# Mutating an antibody Fv against a DUF6514 family protein

The target was a DUF6514 family protein from Candidatus Pseudoruminococcus.

Target sequence: MKHYSITVTELYDDELKQLTIYGIEYSNGERKLVITDITEDYKRLKRLVDLCNELELEVSQLNDVVEDFLSE

Starting Fv, numbered sequentially along each chain: VH: EVQLVQSGAEVKKPGESLKISCKASGYKYKFLLLGWVRQMPGKGLEWMGIINIDNSRSRYSPSFQGQVTISADKSISTAYLQWSSLKASDTAMYYCARESLTRPYYDYWGQGTLVTVSS VL: DIQMTQSPSSLSASVGDRVTITCQASQDIGEDANWYQQKPGKAPKLLIYDVHKLQTGVPSRFSGSGSGTDFTLTISSLQPEDIATYYCQQYETIYNVTFGQGTKVEIK

Structure prediction before any mutation:
């Protein structure tokens, strides 16, 4: 069962342009952790989410993994 | 800068066991993915598998599933590649490499471990 | 499994020549292709990622193009230090990475 999924946030800038920003959500039915506004690059975020699911990232590591992702 | 230092060359006989290592250092990242790649003499690169160092979860290429064991010791930032019974066909150079979190590429490579298996 | 087939298997060219290496995926992989250089006796080195993006420190004479199933690595002006074997690499899932068989480049 996949515990990690993509979140979508729609934002406006001062020129009323719509911006789509992606984040990651953990959910196991009892616990939920959401980190929004990670990147505008859907493909890179989807790769991260797939990685977290395939290698069974522990939710306690999620903040650290996102920090590493942003520092690359 | 990320550095991957592999254990030294090995000369073994068929049937012997072997465990080679890849130690990571100098990185600022809290999450480390290491892959193993085989290169037989005069041949190309073959992906063997990948491991999450922190939780020891691994995935194998179908060609290598059941043929080797990939493991890790996070306390010393080290991944391992292990054979229970070597064959002559295991003679090859073995590389470890770090997979980027943001893109599916290997941006840091170890120096390689030459394994020679002969009678 | 996705197979990556490189052409040619080997080539010889003169210093200053334009060199082109191609890679064909067995199915559409979008822009999920990377290129590596392996000099004799050395570990591979990442050259190009996501088809056309140059890794830091890679000379600008290297470039990549393509999408879908057909990808190309180009060296605009071959130099002596470019003697190496070049590999394309596909990665569509975390556990099914595939390299091409390699293209050996030599100087005449």
């Amino acid at each position: 069962m996949k515990h990690y999924s993509i979140t979508v946030t729609e934002l406006y800038d001062d020129e009323l342009k719509q911006l789509t920003i992606y984040g990651i959500e953990y959910s196991n039915g009892e616990r939920k952790l959401v980190i929004t506004d990670i990147t505008e690059d859907y493909k890179r975020l989807k790769r991260l989410v797939d990685l977290c699911n395939e290698l069974e990232l522990e939710v306690s590591q999620l903040n650290d993994v996102v920090e590493d992702f942003l520092s690359e | 800068e990320v550095q991957l230092v592999q254990s030294g060359a090995e000369v073994k006989k068929p049937g012997e066991s072997l465990k080679i290592s890849c130690k990571a250092s100098g990185y600022k990242y809290k999450f480390l993915l290491l892959g193993w790649v085989r290169q037989m003499p005069g041949k190309g690169l073959e992906w063997m598998g990948i491991i999450n160092i922190d939780n020891s979860r691994s995935r194998y290429s179908p060609s290598f599933q059941g043929q080797v064991t990939i493991s890790a010791d996070k306390s010393i930032s080290t991944a391992y590649l292990q054979w229970s019974s070597l064959k002559a066909s295991d003679t090859a150079m073995y590389y470890c490499a770090r997979e980027s979190l943001t893109r599916p590429y290997y941006d840091y490579w170890g120096q390689g471990t030459l394994v020679t298996v002969s009678s | 499994d996705i197979q990556m087939t490189q052409s040619p298997s080997s080539l010889s060219a003169s210093v200053g020549d334009r060199v082109t290496i191609t890679c064909q995926a067995s199915q559409d992989i979008g822009e999920d292709a990377n290129w590596y250089q392996q000099k004799p006796g050395k570990a591979p080195k990442l050259l190009i990622y996501d088809v056309h993006k140059l890794q830091t420190g890679v000379p600008s004479r290297f470039s990549g193009s393509g999408s879908g199933t057909d990808f190309t690595l180009t060296i605009s002006s071959l130099q002596p230090e470019d003697i190496a074997t070049y590999y394309c690499q596909q990665y569509e899932t975390i556990y099914n990475v595939t390299f091409g068989q390699g293209t050996k480049v030599e100087i005449k």

Every structure and effect on binding described here was predicted by computer, not measured.

## Round 1

Heavy T102P changed a CDR-H3 threonine that rested against target R44, F69 and E72, hydrogen bonding to E72 through both backbone and side chain. The variant ranked far lower, and the starting design remained the reference. No reliable pose emerged. Proline has neither a backbone NH nor a hydroxyl, so it probably could not keep those bonds.

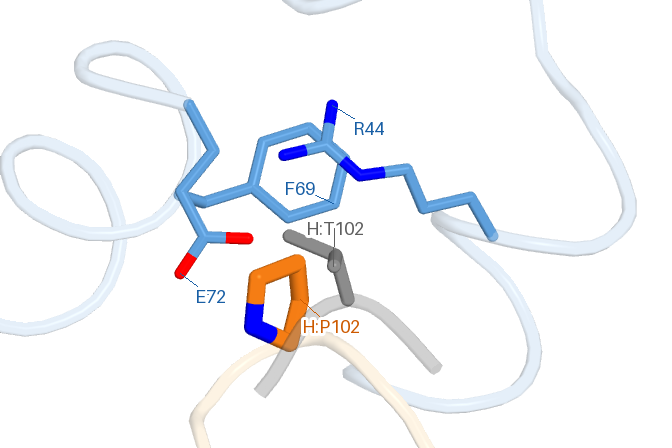
Heavy T102P beside target R44, F69 and E72, with the old side chain gray, the new one orange and target residues blue. Throughout, dashed lines are the polar contacts of just the one model drawn; the text counts only contacts that most of the models share.

## Round 2

Heavy R98H, heavy L101F and light D32M were tried together. In CDR-H3, R98 had paired with target E72, while L101 touched target D68 and bonded to E72 through its backbone. Light D32, in CDR-L1, had salt bridges to target K43 and R47.

The set was predicted to be harmless, and the reference stood. In a shifted pose, heavy H98 lost contact, light M32 lay against target K43 and R44, and heavy F101 reached target L51, C52, L55 and L57. New hydrophobic packing may have offset the lost salt bridges.

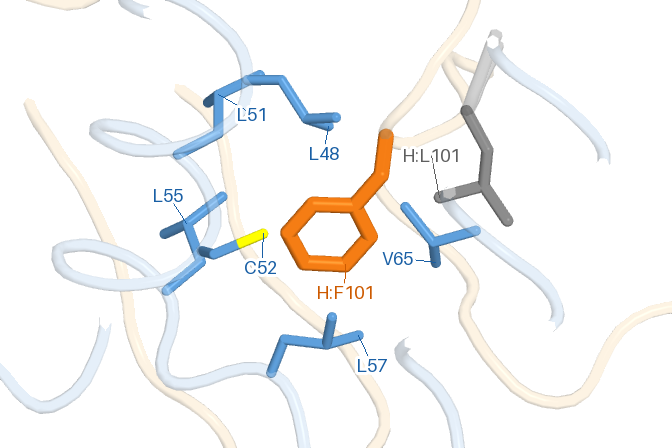
Heavy L101F among target L48, L51, C52, L55, L57 and V65, with the old binder overlaid on the new pose.

## Round 3

Heavy F31L altered a CDR-H1 ring seated on target L57 and V65, with a backbone bond to D68. Heavy D54G, in CDR-H2, replaced a hydrogen-bond partner of target Q61.

The pair was predicted to weaken binding and was dropped. The leucine only grazed the target, the glycine made no lasting contact, and heavy K30 lost its salt bridges. Leucine may fill this hydrophobic patch poorly, though neither mutation was isolated.

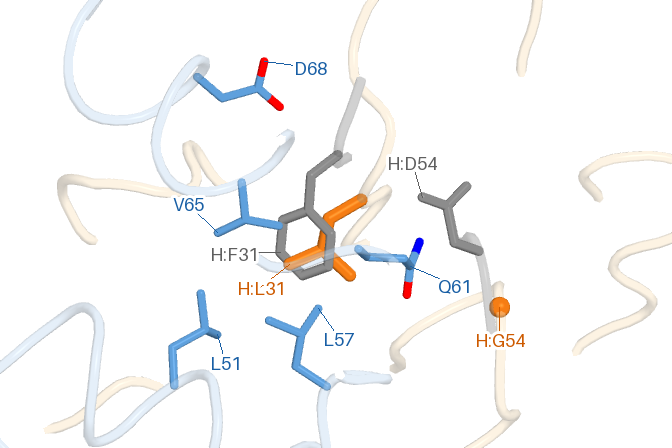
Heavy F31L and D54G near target L51, L57, Q61, V65 and D68.

## Round 4

Heavy L101N put an amide in place of the leucine contacting target D68 and E72. It ranked far below the reference and was discarded. The pose was uncertain, but since phenylalanine had been tolerated in round 2, this position probably needs a hydrophobic side chain.

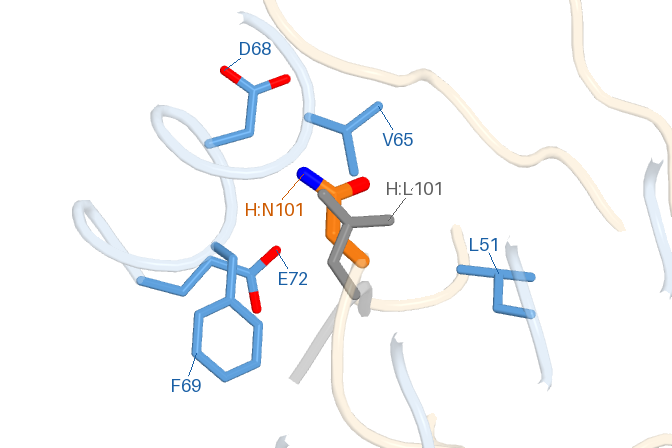
Heavy L101N, overlaid on the earlier pose, near target L51, V65, D68, F69 and E72.

## Round 5

Heavy K30R was combined with light I94L and Y95W in CDR-L3. The lysine had salt bridges to target D64 and E67, the isoleucine touched target L51, E54 and L55, and the tyrosine lay on E54.

The ranking hardly moved, so none was kept. The pose shifted, placing heavy R30 at target S60 and Q61. Light L94 retained only target L51, and light W95 stayed on target E54. A new salt bridge from heavy K28 to target D68 may have compensated.

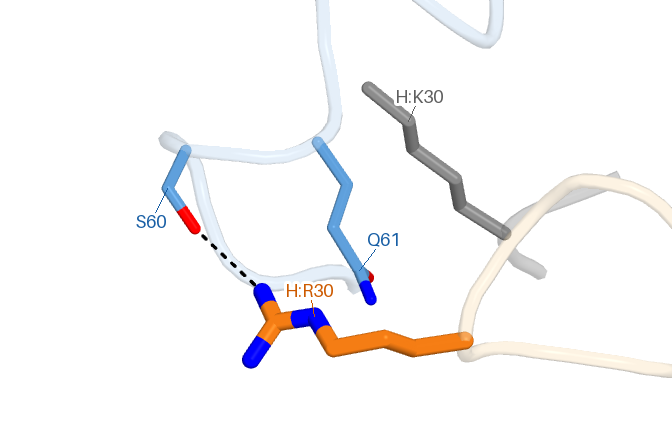
Heavy K30R near target S60 and Q61, with the old binder overlaid on the new pose.

## Round 6

Three heavy mutations came together: F31D, R57F and R103N. F31 had covered target L57 and V65, R57 in CDR-H2 had paired with target E56, and R103 in CDR-H3 had pressed against the like-charged target R44.

The combination was predicted to be harmful and was set aside. It gave no dependable pose. A carboxylate facing a hydrophobic patch is one plausible cause, and removal of the salt bridge is another.

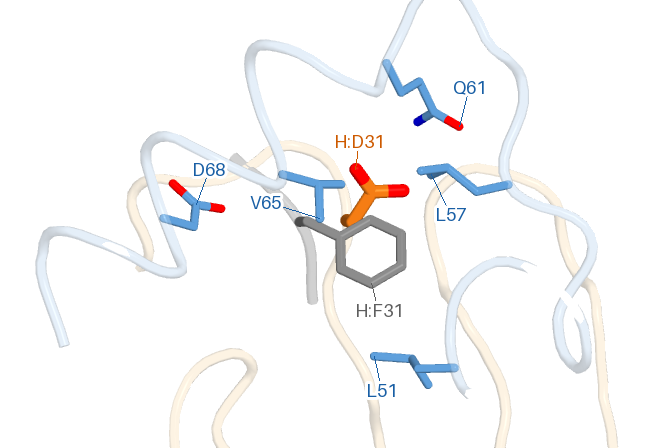
Heavy F31D, overlaid on the earlier pose, near target L51, L57, Q61, V65 and D68.

## Round 7

Heavy D54W swapped the aspartate bonded to target Q61 for a bulky ring. Predicted binding was essentially unchanged, as was the reference. The tryptophan merely brushed Q61, suggesting that the bond mattered little and that round 3 owed more to heavy F31L.

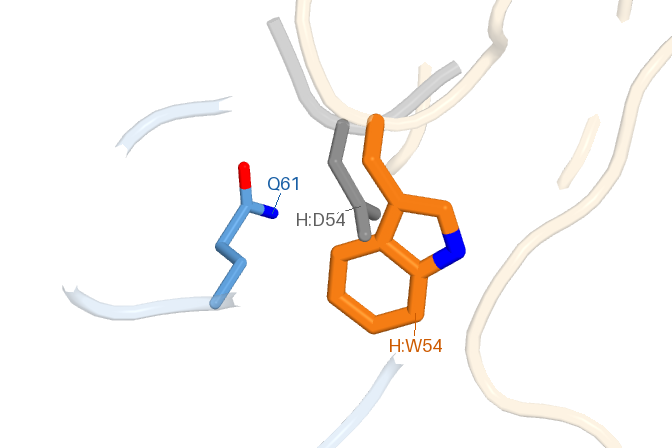
Heavy D54W beside target Q61.

## Round 8

Heavy R57N and T102Y replaced the arginine contacting target L55 and E56 and the threonine bonded to target E72. Together they were predicted to weaken binding greatly and were not kept. No trustworthy pose was found. Tyrosine may be too bulky here, but the arginine's removal could also be responsible.

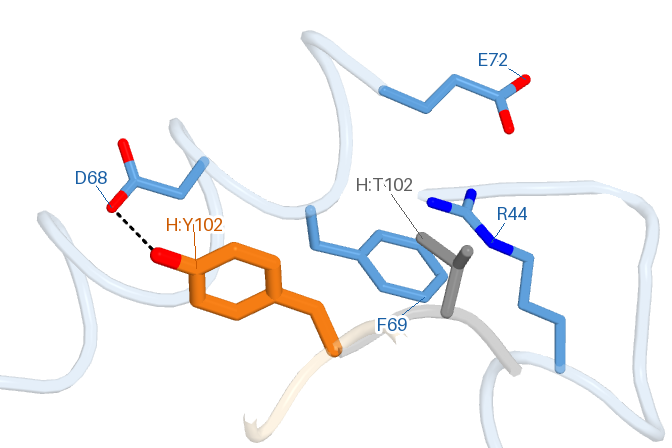
Heavy T102Y near target R44, D68, F69 and E72.

## Round 9

Heavy Y29S shortened a CDR-H1 residue lying on target D68 and E72, and heavy P104F enlarged a CDR-H3 residue touching target R47. The variant ranked level with the reference, which stayed. The serine scarcely reached D68, while the phenylalanine covered R47 and target L51, so loss and gain may have cancelled.

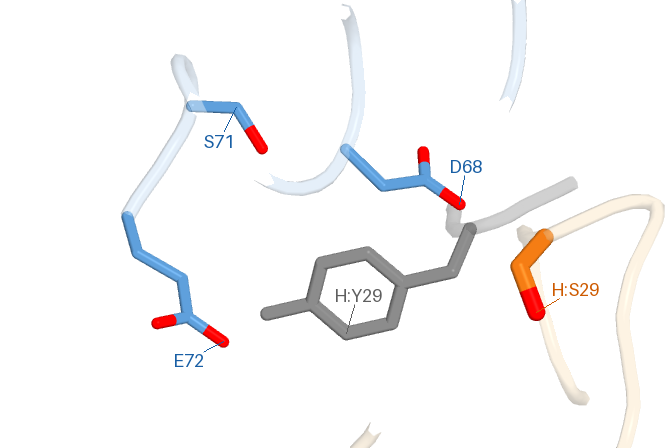
Heavy Y29S near target D68, S71 and E72.

## Round 10

Heavy Y29F removed the hydroxyl from the ring on target D68 and E72, while heavy R103Q removed the positive charge beside target R44. The predicted effect was neutral, and neither was adopted. The ring kept both contacts, but the glutamine made little contact with R44. Relieving the repulsion was apparently not enough.

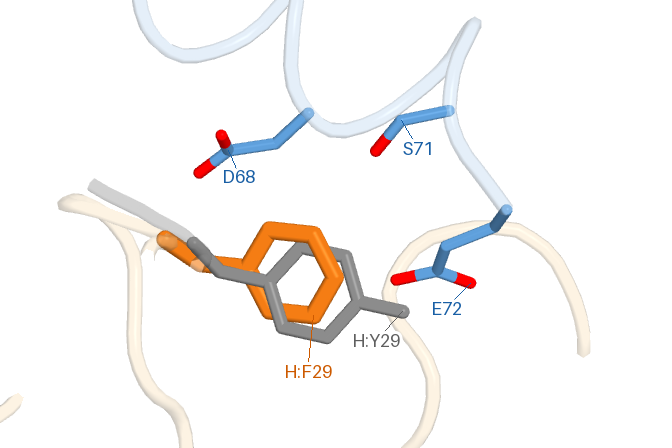
Heavy Y29F near target D68, S71 and E72.

## Round 11

Heavy K28Q changed a CDR-H1 lysine that skimmed target S71, and heavy P104N changed the proline on target R47. The pair was predicted to be harmless but did not displace the reference. Both new residues made little or no contact. Heavy T102 traded contacts with target E72 for target R47 and L48, perhaps an even exchange.

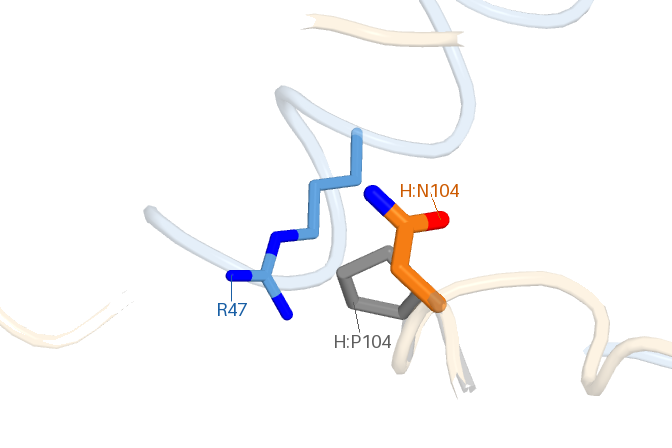
Heavy P104N beside target R47.

## Round 12

Heavy N55Q lengthened a CDR-H2 amide that hydrogen bonded to the backbone of target L55 and E56. It was predicted to strengthen binding and became the reference.

The glutamine bonded to the backbone of target E56 and E58 and lay against target L57 and Q61. Heavy R57 gained a salt bridge to target E58, while heavy D54 lost its bond to target Q61. The extra methylene probably let the amide reach farther along this target loop.

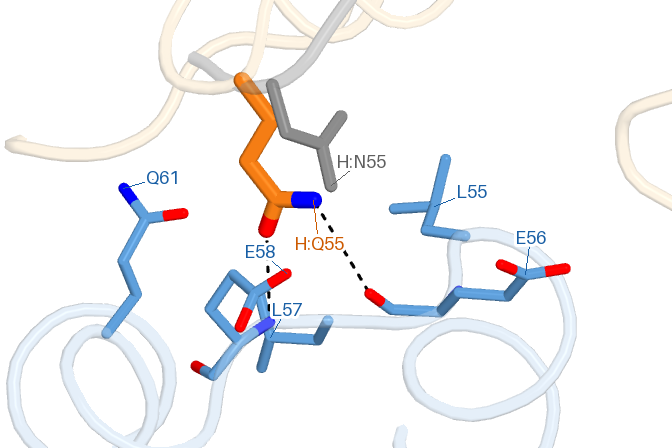
Heavy N55Q beside target L55, E56, L57, E58 and Q61.

## Round 13

Heavy T102Q and R103H changed the threonine against target R44, F69 and E72 and the arginine beside target R44. The variant ranked higher, and both mutations were carried forward.

Heavy Q102 bonded to the backbone of target F69, and its own backbone bonded to target R44 and E72. Heavy H103 hydrogen bonded to R44. Target R47 gained bonds to heavy E99, S100 and L101 while losing light D32. A flexible amide and a largely neutral ring plausibly suited this charged surface, though their shares could not be separated.

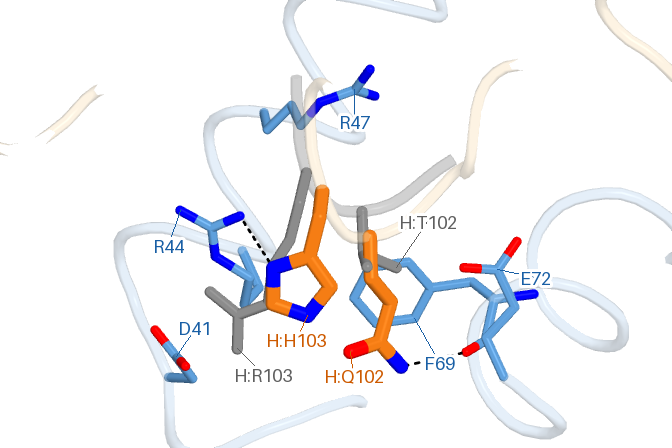
Heavy T102Q and R103H near target D41, R44, R47, F69 and E72.

## Round 14

Heavy N52D in CDR-H2 accompanied light G30D and E31D in CDR-L1. The asparagine had grazed target L55 and Q61, the glycine had no steady partner, and the glutamate had brushed target K43.

Predicted to be helpful, all three entered the reference. The aspartates themselves made little or no contact, so their contacts did not explain the gain. Elsewhere, heavy Q55 added a bond to the backbone of target L55, and the backbone of heavy H103 bonded to target R47.

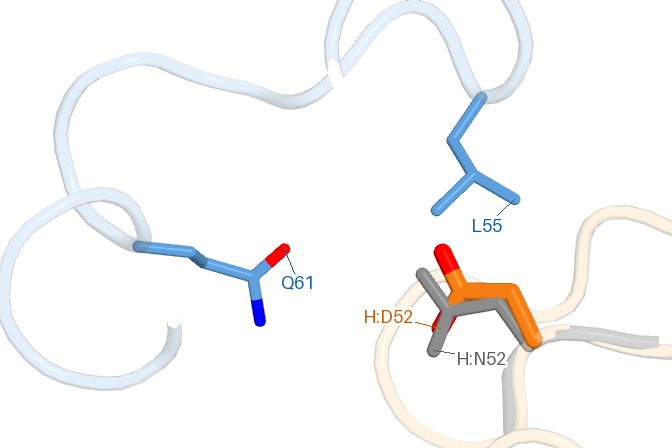
Heavy N52D near target L55 and Q61.

## Round 15

Heavy Y29F, S100N and P104M were combined. The tyrosine had touched target D68, S71 and E72, the CDR-H3 serine had bonded to target R47 and E72, and the proline had rested on R47.

The variant ranked far lower, leaving the reference in place. Heavy F29 and N100 kept only target E72. Heavy M104 still touched target R47, but heavy E99 and L101 lost their bonds to it. Disruption around R47 was a likely cause. Positions 29 and 104 had tolerated changes in the starting design, which cast suspicion on S100N without isolating it.

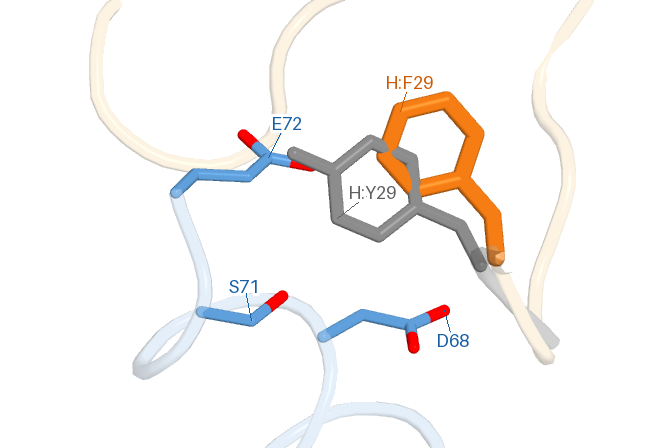
Heavy Y29F near target D68, S71 and E72.

## The final design

The best design came from round 14 and carried heavy N52D, N55Q, T102Q and R103H with light G30D and E31D. It ranked far above the start, with moderate confidence in its predicted interface.

Final sequence: VH: EVQLVQSGAEVKKPGESLKISCKASGYKYKFLLLGWVRQMPGKGLEWMGIIDIDQSRSRYSPSFQGQVTISADKSISTAYLQWSSLKASDTAMYYCARESLQHPYYDYWGQGTLVTVSS VL: DIQMTQSPSSLSASVGDRVTITCQASQDIDDDANWYQQKPGKAPKLLIYDVHKLQTGVPSRFSGSGSGTDFTLTISSLQPEDIATYYCQQYETIYNVTFGQGTKVEIK

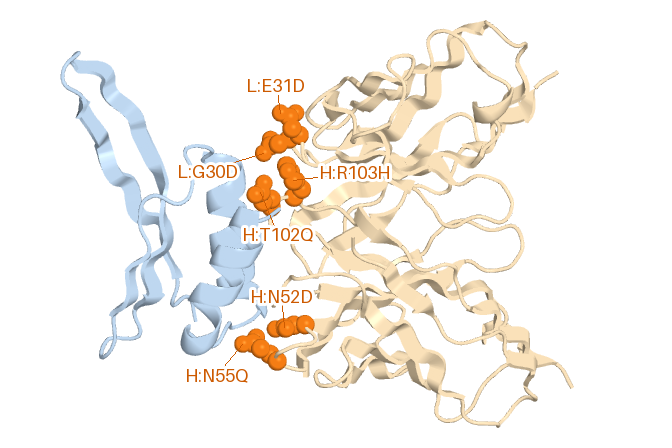
The final complex, with the target pale blue, the binder pale orange and side chains changed from the start as orange spheres.

## What this target wants

The predictions favored a CDR-H3 rich in hydrogen bonds to target R44, R47 and E72. That meant heavy R98 and E99 for salt bridges, a small serine at 100, a hydrophobic residue at 101, and glutamine with histidine at 102 and 103. Light D32 and D50 complemented target K43 and R44.

The hydrophobic patch of target L51, L55, L57 and V65 was best served by nonpolar side chains: heavy F31, heavy L33 and light I94. Around it, the predictions favored heavy Q55 for the target's loop backbone, heavy R57 for target E58, and heavy K30 for target D64 and E67.

The clearest mutations to avoid were heavy T102P and L101N, each predicted to be very harmful alone. Heavy T102Y, S100N and replacements of F31 or R57 also warranted caution, although they were only tested alongside other mutations.